# Design review: a minibinder for a Tetrasphaera isomerase-domain protein

The target is the mycothiol-dependent maleylpyruvate isomerase metal-binding domain-containing protein from Tetrasphaera.

Target sequence: MTAFAQTERDQLCDEFLVVGPDAPTLCEGWTTSHLATHLVVRDGRPDLIVGPMLPIVGGYAKNAVRAIRKQPWPDLVEAVRTGPPIYSPTALGPIDELVNLIEFFIHHEDVRRAAPQWEPRELPRAEEQAIWTALTRASRLMFRRSRVGVELISPYGRNRAKPVTPQGDVALDGLPSELVLAAYGRRAHARIEEVGSADAISALWASKLGLA

Starting binder: DAELEAFFRGLADEFLAGLRERNRAANAARLSPAERLFRITLEASFLLYLYLMMKYPGAMTEDHIERVIEENPEESQAAYDYLFDRVQDVYDEL

A model of the two together, with the target as the first chain:
Amino acid sequence: MTAFAQTERDQLCDEFLVVGPDAPTLCEGWTTSHLATHLVVRDGRPDLIVGPMLPIVGGYAKNAVRAIRKQPWPDLVEAVRTGPPIYSPTALGPIDELVNLIEFFIHHEDVRRAAPQWEPRELPRAEEQAIWTALTRASRLMFRRSRVGVELISPYGRNRAKPVTPQGDVALDGLPSELVLAAYGRRAHARIEEVGSADAISALWASKLGLA
Amino acid sequence: DAELEAFFRGLADEFLAGLRERNRAANAARLSPAERLFRITLEASFLLYLYLMMKYPGAMTEDHIERVIEENPEESQAAYDYLFDRVQDVYDEL
């Protein structure tokens, strides 16, 4: 389990060096430079991400983030690769490993799938299983606002993410790696099959799963 | 919703168990009050980030989190305050 999050981190860093700091990502408005900076901040300064919940430090927070981003590209990439300092919350235990795997897998694909041509990676079975475990643990929360029932189907099992509603039911069928991309808003770049009536499928994706 | 709340409490408990182990290994009892506050702030902030990203799945970006907090300010503050207190309890055990 620990190896997969580190593997995704290392491979993302290798990709960063190949594509450079100004390549597109699936994160709207973000280049690879913005994404690398986010990962360094997430690892060591998560307080800068949730800023509105902290004492007034907004100007200093933005300055700190800007300073991180302005490092020479190889140094910034190495900071992502090295990961959190020992005191960082992202260095804790097995639960943090699953959330780290999800974040680094998704952001690795955010770089890869922003290219004009891309193909899904073939992941180890154990990595797909780990993603399936993480996805199915959180799925009821993630799909709670769906207007229709949602069932997740993969080679690794089936998971009822939302009970059937009067508006219908949708099955999402694919590898866990593809399902998790769709669940985190990367539907247009996820290779999944959507099974249900056209109205139910439309209602699912019109639901405000993450934001109003 | 009771099931979802139990899920979150379970995740928080797992994180806090890991935090206790890290603090023991890093000899965190030696931290100054300012260093302790900084650590508690970081750890509560990370837990808030995880909470919001799981509950409001999206781009996994600062822009996304900012919108979530702006649209759910009371929930976000209550979650942060709860998490801060739980993390502080871990440090008070030292």

Every structure and binding outcome here is computed, not measured.

## 1. Leu4Ser/Tyr49Phe

I'd call Leu4Ser/Tyr49Phe a heavy loser for predicted binding against the parent sequence, the best design so far. In binder helix 1, Ser4 trades packing on target Arg140, Leu141 and Arg144 for a hydrogen bond to Arg144. In helix 2, Phe49 lacks the hydroxyl that bonded to target Glu103. Either loss could matter, and neither mutation is kept.

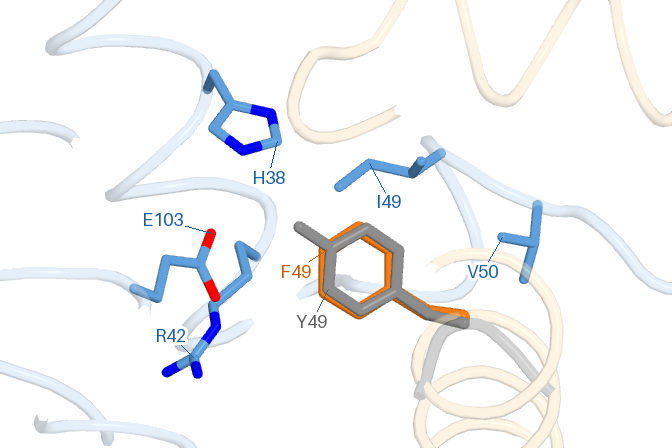
Tyr49Phe beside target His38, Arg42 and Glu103, with the old side chain gray, the new one orange and target residues blue. Throughout, dashed lines are the polar contacts of just the one model drawn; the text counts only contacts that most of the models share.

## 2. Phe15Leu/Met60Trp/Arg67Lys

In the model, Phe15Leu/Met60Trp/Arg67Lys renders the binder less sticky. Leu15 shifts from target Leu92 to Ile95 and Asp96, and binder Arg22 also leaves Leu92. Trp60, in the loop after helix 2, adds packing on target Ile102 and His107, while Lys67 settles on target Leu211. Uncovering Leu92 may outweigh these gains. The parent sequence stays.

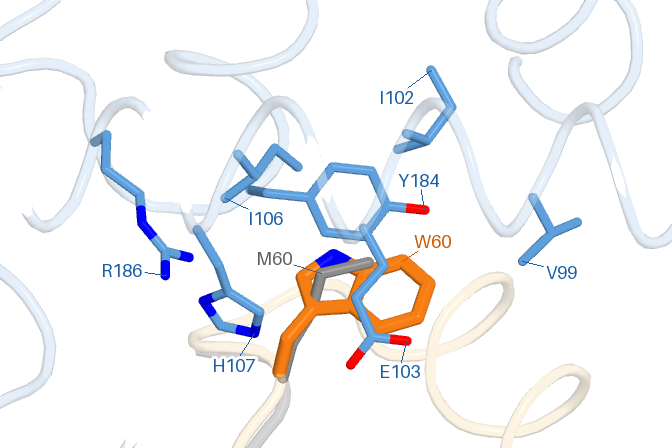
Met60Trp with target Ile102, Glu103, Ile106, His107 and Tyr184.

## 3. Glu14Met/Leu19Tyr/Leu48Phe

Carrying Glu14Met/Leu19Tyr/Leu48Phe, the binder is predicted to attach much less firmly. Met14 finds no lasting partner, Tyr19 moves from target Leu92 to Pro89, and Phe48 meets the same target Val50 and Met53 as leucine did. Binder Lys55 and Ala59 lose backbone hydrogen bonds to target Arg144 and Arg186, so the larger rings may disturb the fit. All three are dropped.

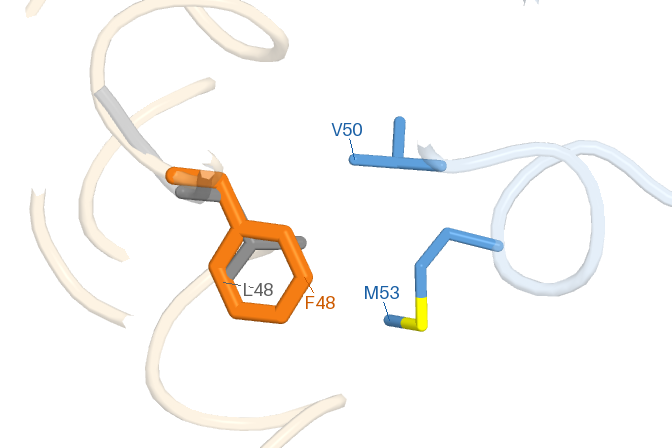
Leu48Phe with target Val50 and Met53.

## 4. Glu14Ala/Leu50Tyr

I'd call Glu14Ala/Leu50Tyr about neutral for predicted binding. Ala14 rests on target Ile95, which glutamate only grazed. Tyr50, in helix 2, keeps target Val99 and adds hydrogen bonds to Arg42 and Glu103, but binder Phe46 loses Arg42. The new bonds may only repay the cost of taking polar groups out of water. The parent sequence stands.

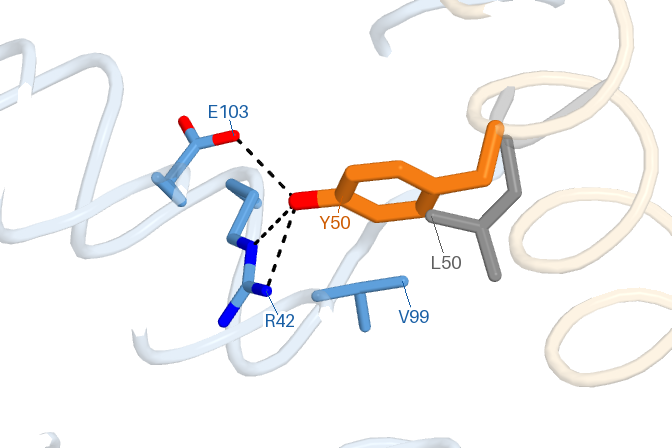
Leu50Tyr with target Arg42, Val99 and Glu103.

## 5. Asp63Thr/Ile65Leu

Asp63Thr/Ile65Leu makes the modelled binder less sticky. Both sit in helix 3, where position 63 only skims target Trp30 before and after. Leu65 holds target Ile49 but loses Val50, and binder Glu62 loses its hydrogen bond to target His38. Isoleucine's branching may suit this nonpolar patch better. Neither mutation is kept.

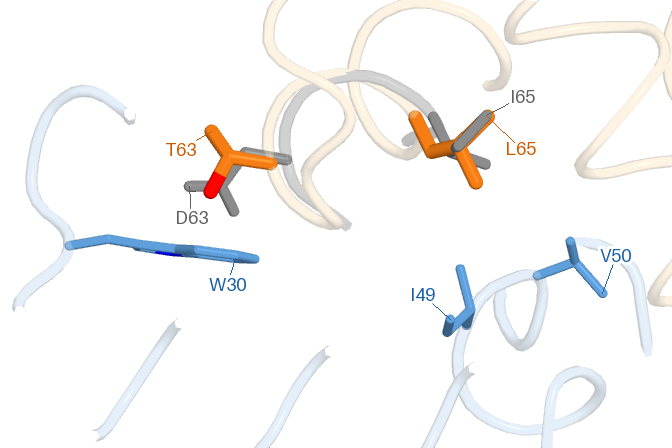
Ile65Leu and Asp63Thr with target Trp30, Ile49 and Val50.

## 6. Met54Tyr/Glu62Val

With Met54Tyr/Glu62Val, the binder is expected to attach less firmly. Position 54, in helix 2, remains marginal to the interface. Val62 keeps target Ile49 but gives up Trp30 and His38, and it has no carboxylate to hydrogen-bond with the histidine. That is the likelier cost, and the pair is discarded.

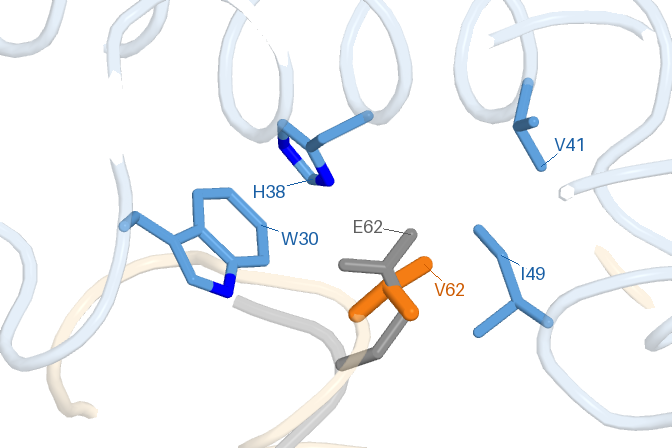
Glu62Val with target Trp30, His38 and Ile49.

## 7. Met60Glu/Glu62Asp

Met60Glu/Glu62Asp is a big loser for predicted binding. Met60 packed on target Glu103, Ile106 and Tyr184, with backbone hydrogen bonds to His38 and His107. Glu60 abandons these for a salt bridge to target Arg186, and lies near the like-charged Asp110. The shorter Asp62 hardly reaches target His38. Two useful anchors seem to loosen together, and the parent sequence remains.

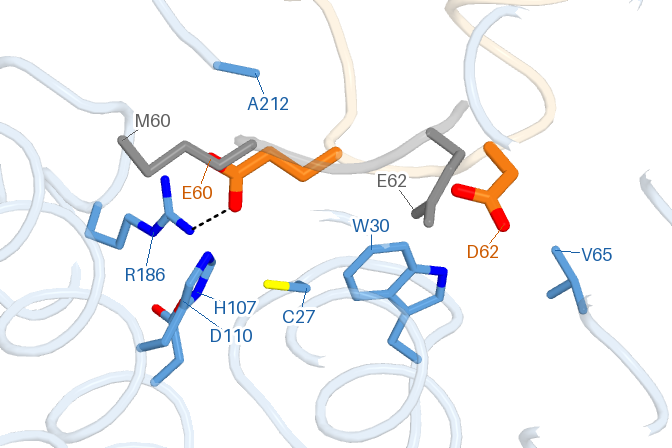
Met60Glu and Glu62Asp with target Trp30, His107, Asp110 and Arg186.

## 8. Arg22Pro/Phe46Leu/Tyr49Lys

Arg22Pro/Phe46Leu/Tyr49Lys leaves the binder far less sticky in the prediction, with no reliable placement on the target. In the parent sequence, Arg22 bonds to the backbone of target Tyr87, Phe46 covers target Arg42, Pro46, Pro89 and Thr90, and Tyr49 meets target His38, Ile49 and Glu103. Proline could disrupt helix 1 while helix 2 loses two rings, but the blame cannot be divided. None is kept.

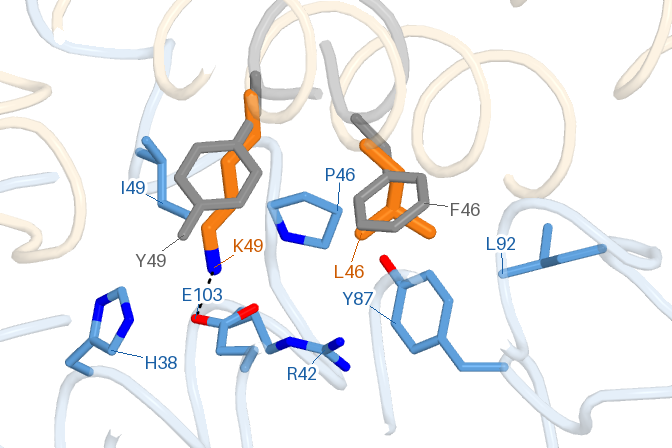
Tyr49Lys and Phe46Leu with target His38, Arg42, Pro46 and Glu103.

## 9. Phe38Tyr/Tyr49Leu/Ala59Lys

Carrying Phe38Tyr/Tyr49Leu/Ala59Lys, the binder is predicted to hold far less firmly, and its position is again uncertain. Phe38 only brushed target Arg45. Leu49 removes the tyrosine ring, and Lys59 adds positive charge where the loop backbone bonded to target Arg186. Either could plausibly hurt, and the parent sequence stays.

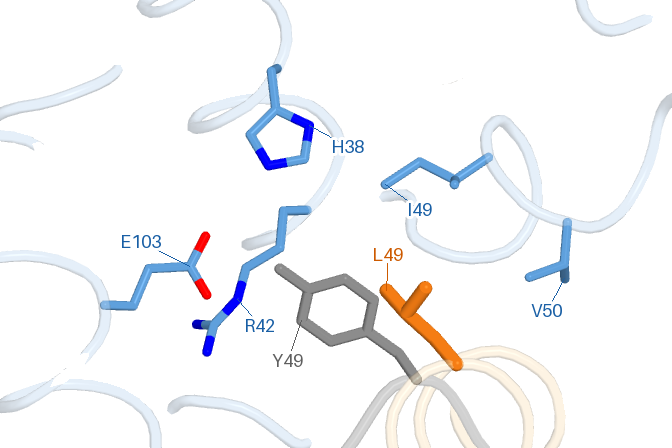
Tyr49Leu with target His38, Ile49 and Glu103.

## 10. Leu11Phe/Glu43Asp

I'd call Leu11Phe/Glu43Asp a winner for predicted binding. Phe11 extends helix 1's reach from target Ile95 to Val99, while Asp43 withdraws from target Pro89. Binder Asp1 gains a salt bridge to target Arg144, and binder Met54 engages Leu141 and Arg144. Better nonpolar coverage probably helps, though neither mutation is tested alone. Binder Tyr49 loses target Glu103, so that bond looks dispensable. This becomes the parent sequence.

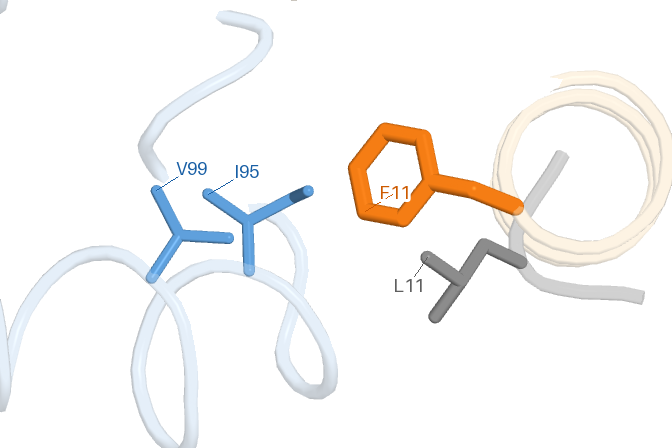
Leu11Phe with target Ile95 and Val99.

## 11. Leu48Trp/Met60Gln

Leu48Trp/Met60Gln renders the modelled binder much less sticky. Trp48 finds nothing beyond target Val50 and Met53. Gln60 loses target Tyr184, methionine's remaining partner, and helix 3 sheds packing on target His38 and Ile49. As in step 3, a ring at position 48 may crowd its neighbors. Both are dropped.

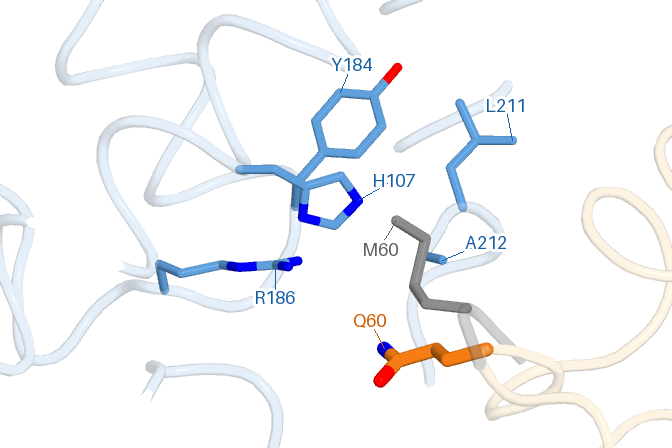
Met60Gln with target Tyr184, Arg186 and Ala212.

## 12. Asp43Pro/Met60Glu/Ser76Leu

With Asp43Pro/Met60Glu/Ser76Leu, the binder is expected to attach much less firmly. Glu60 pairs with target Arg186, but Leu76, in helix 4, loses target Met53. Pro43 touches target Pro89 yet may distort helix 2, and binder Arg22 and Arg39 both lose contacts with target Tyr87. The parent sequence is unchanged.

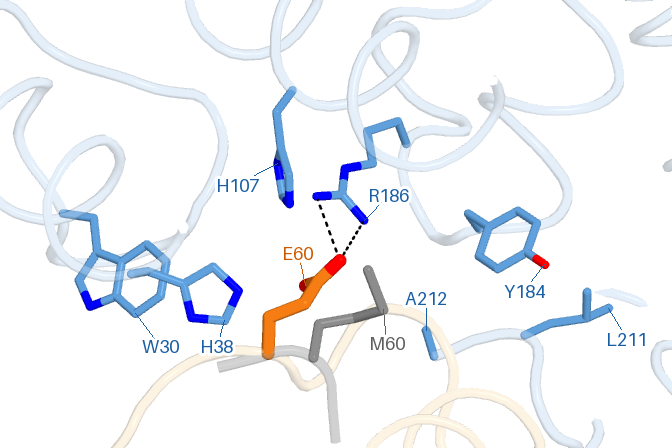
Met60Glu with target His107, Tyr184 and Arg186.

## 13. Ala26Leu/Met53Arg/Asp63Glu

Ala26Leu/Met53Arg/Asp63Glu comes out a winner for predicted binding. Leu26, in helix 1, reaches target Ile86 and Tyr87, where alanine had no stable contact. Arg53, in helix 2, forms a salt bridge with target Glu103 and bonds to the Ala212 backbone, despite the nearby positive Arg42. Glu63 still only skims target Trp30. The new packing and charge pairing are both plausible contributors, and all three mutations enter the parent sequence. Binder Met60 has now left target Tyr184.

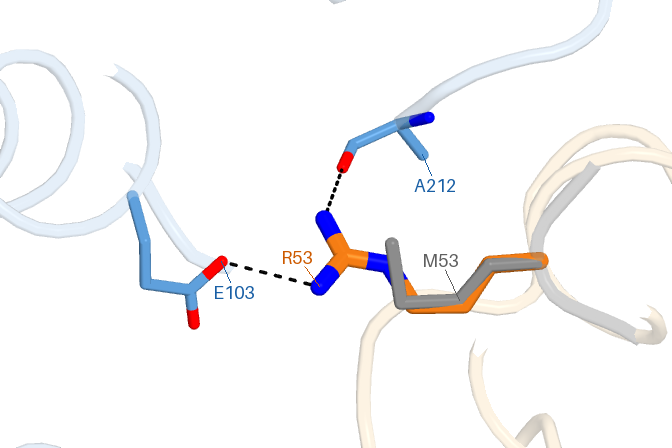
Met53Arg with target Glu103 and Ala212.

## 14. Glu3Leu/Met60Glu

In the model, Glu3Leu/Met60Glu makes the binder far less sticky. Glu60 again pairs with target Arg186, but Leu3 forfeits a salt bridge to target Arg140. Helix 1 also loses contacts from Asp1, Glu14 and Leu19, suggesting that the acid helps seat it against the target's arginines. Neither mutation is kept.

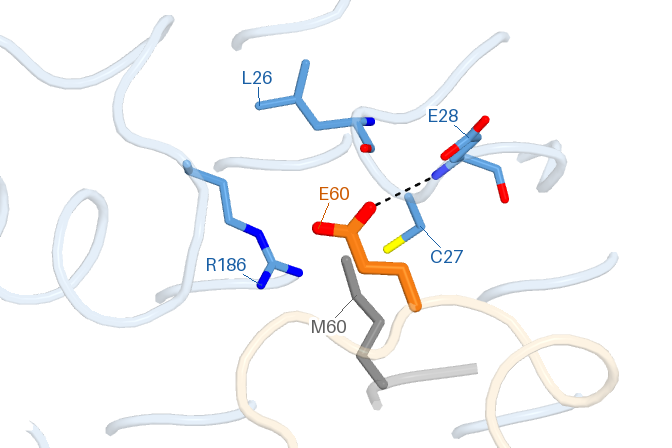
Met60Glu with target Cys27 and Arg186, the old binder laid onto the new pose.

## 15. Met60Glu/Glu62Asp

Carrying Met60Glu/Glu62Asp, the binder is predicted to attach more firmly. Glu60 keeps methionine's contact with target Ala212 and adds the Arg186 salt bridge. Asp62 retains the hydrogen bond to target His38 and packing on Ile49, and adds Trp30. The same pair lost in step 7, so context matters: Met60 now seems to have little to give up, and Asp62 can reach its partners. This is the new parent sequence.

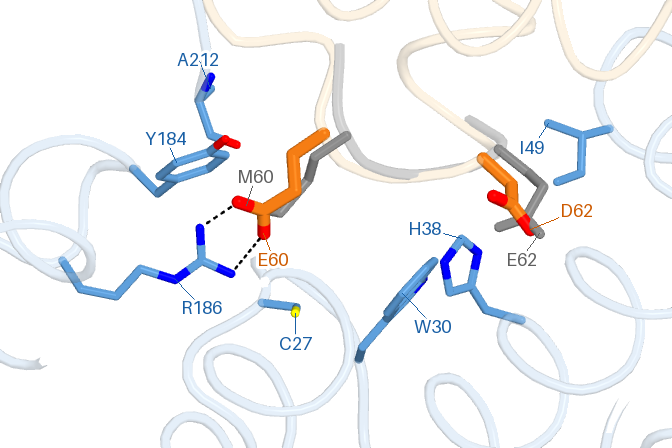
Glu62Asp and Met60Glu with target Trp30, His38, Arg186 and Ala212.

## 16. Leu26Val/Met54Gly/Asp62Glu

I'd call Leu26Val/Met54Gly/Asp62Glu a heavy loser for predicted binding, with no trustworthy pose. Valine may fall short of target Ile86 and Tyr87. Glycine removes the side chain that packed on target Leu141 and Leu211, and may loosen helix 2. Earlier parents tolerated Glu62, making it a weaker suspect. None is kept.

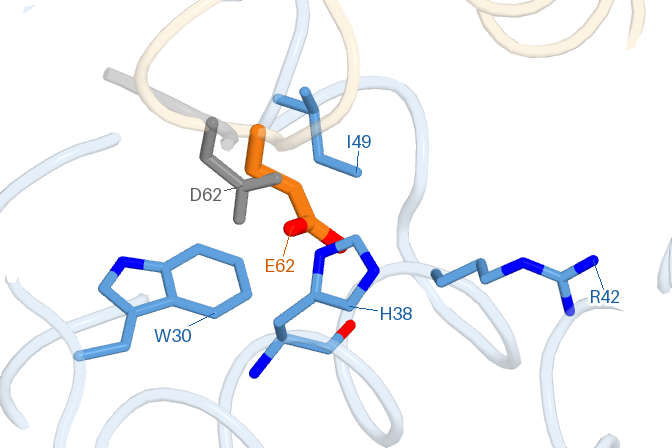
Asp62Glu with target Trp30, His38 and Ile49, the variant laid onto the earlier design's pose.

## What this target wants

The best design comes from step 15 and carries Leu11Phe/Ala26Leu/Glu43Asp/Met53Arg/Met60Glu/Glu62Asp/Asp63Glu. Its predicted binding is far better than the starting binder's, with a confidently modelled interface.

Final binder: DAELEAFFRGFADEFLAGLRERNRALNAARLSPAERLFRITLDASFLLYLYLRMKYPGAETDEHIERVIEENPEESQAAYDYLFDRVQDVYDEL

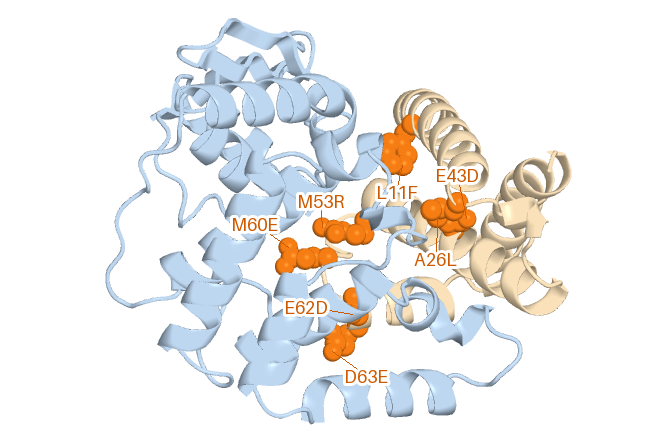
The final complex, with the target pale blue, the binder pale orange and side chains that differ from the start as orange spheres.

The predictions favor a nonpolar face on binder helix 1: Leu4 and Phe7 on target Leu141, Phe11 on Ile95 and Val99, Phe15 and Leu19 on Leu92, and Leu26 on Ile86 and Tyr87. Binder Phe46 covers target Pro46 and Pro89, Tyr49 and Ile65 meet target Ile49, and Leu48, Ile69 and helix 4 surround target Met53.

Around this packing, they favor complementary polar groups: binder acids at 1, 3 and 14 for target Arg144, Arg140 and Arg137, Arg22 for the Tyr87 backbone, and Arg53 for Glu103. Binder position 62 suits an acid that reaches target His38. Glu60, facing target Arg186, pays off only alongside Asp62 in the later background.

The models argue against proline or glycine in the contacting helices, large rings at binder position 48, replacing Tyr49 and removing the acid at position 3. Each was tried only alongside other mutations, so these cautions remain inferences.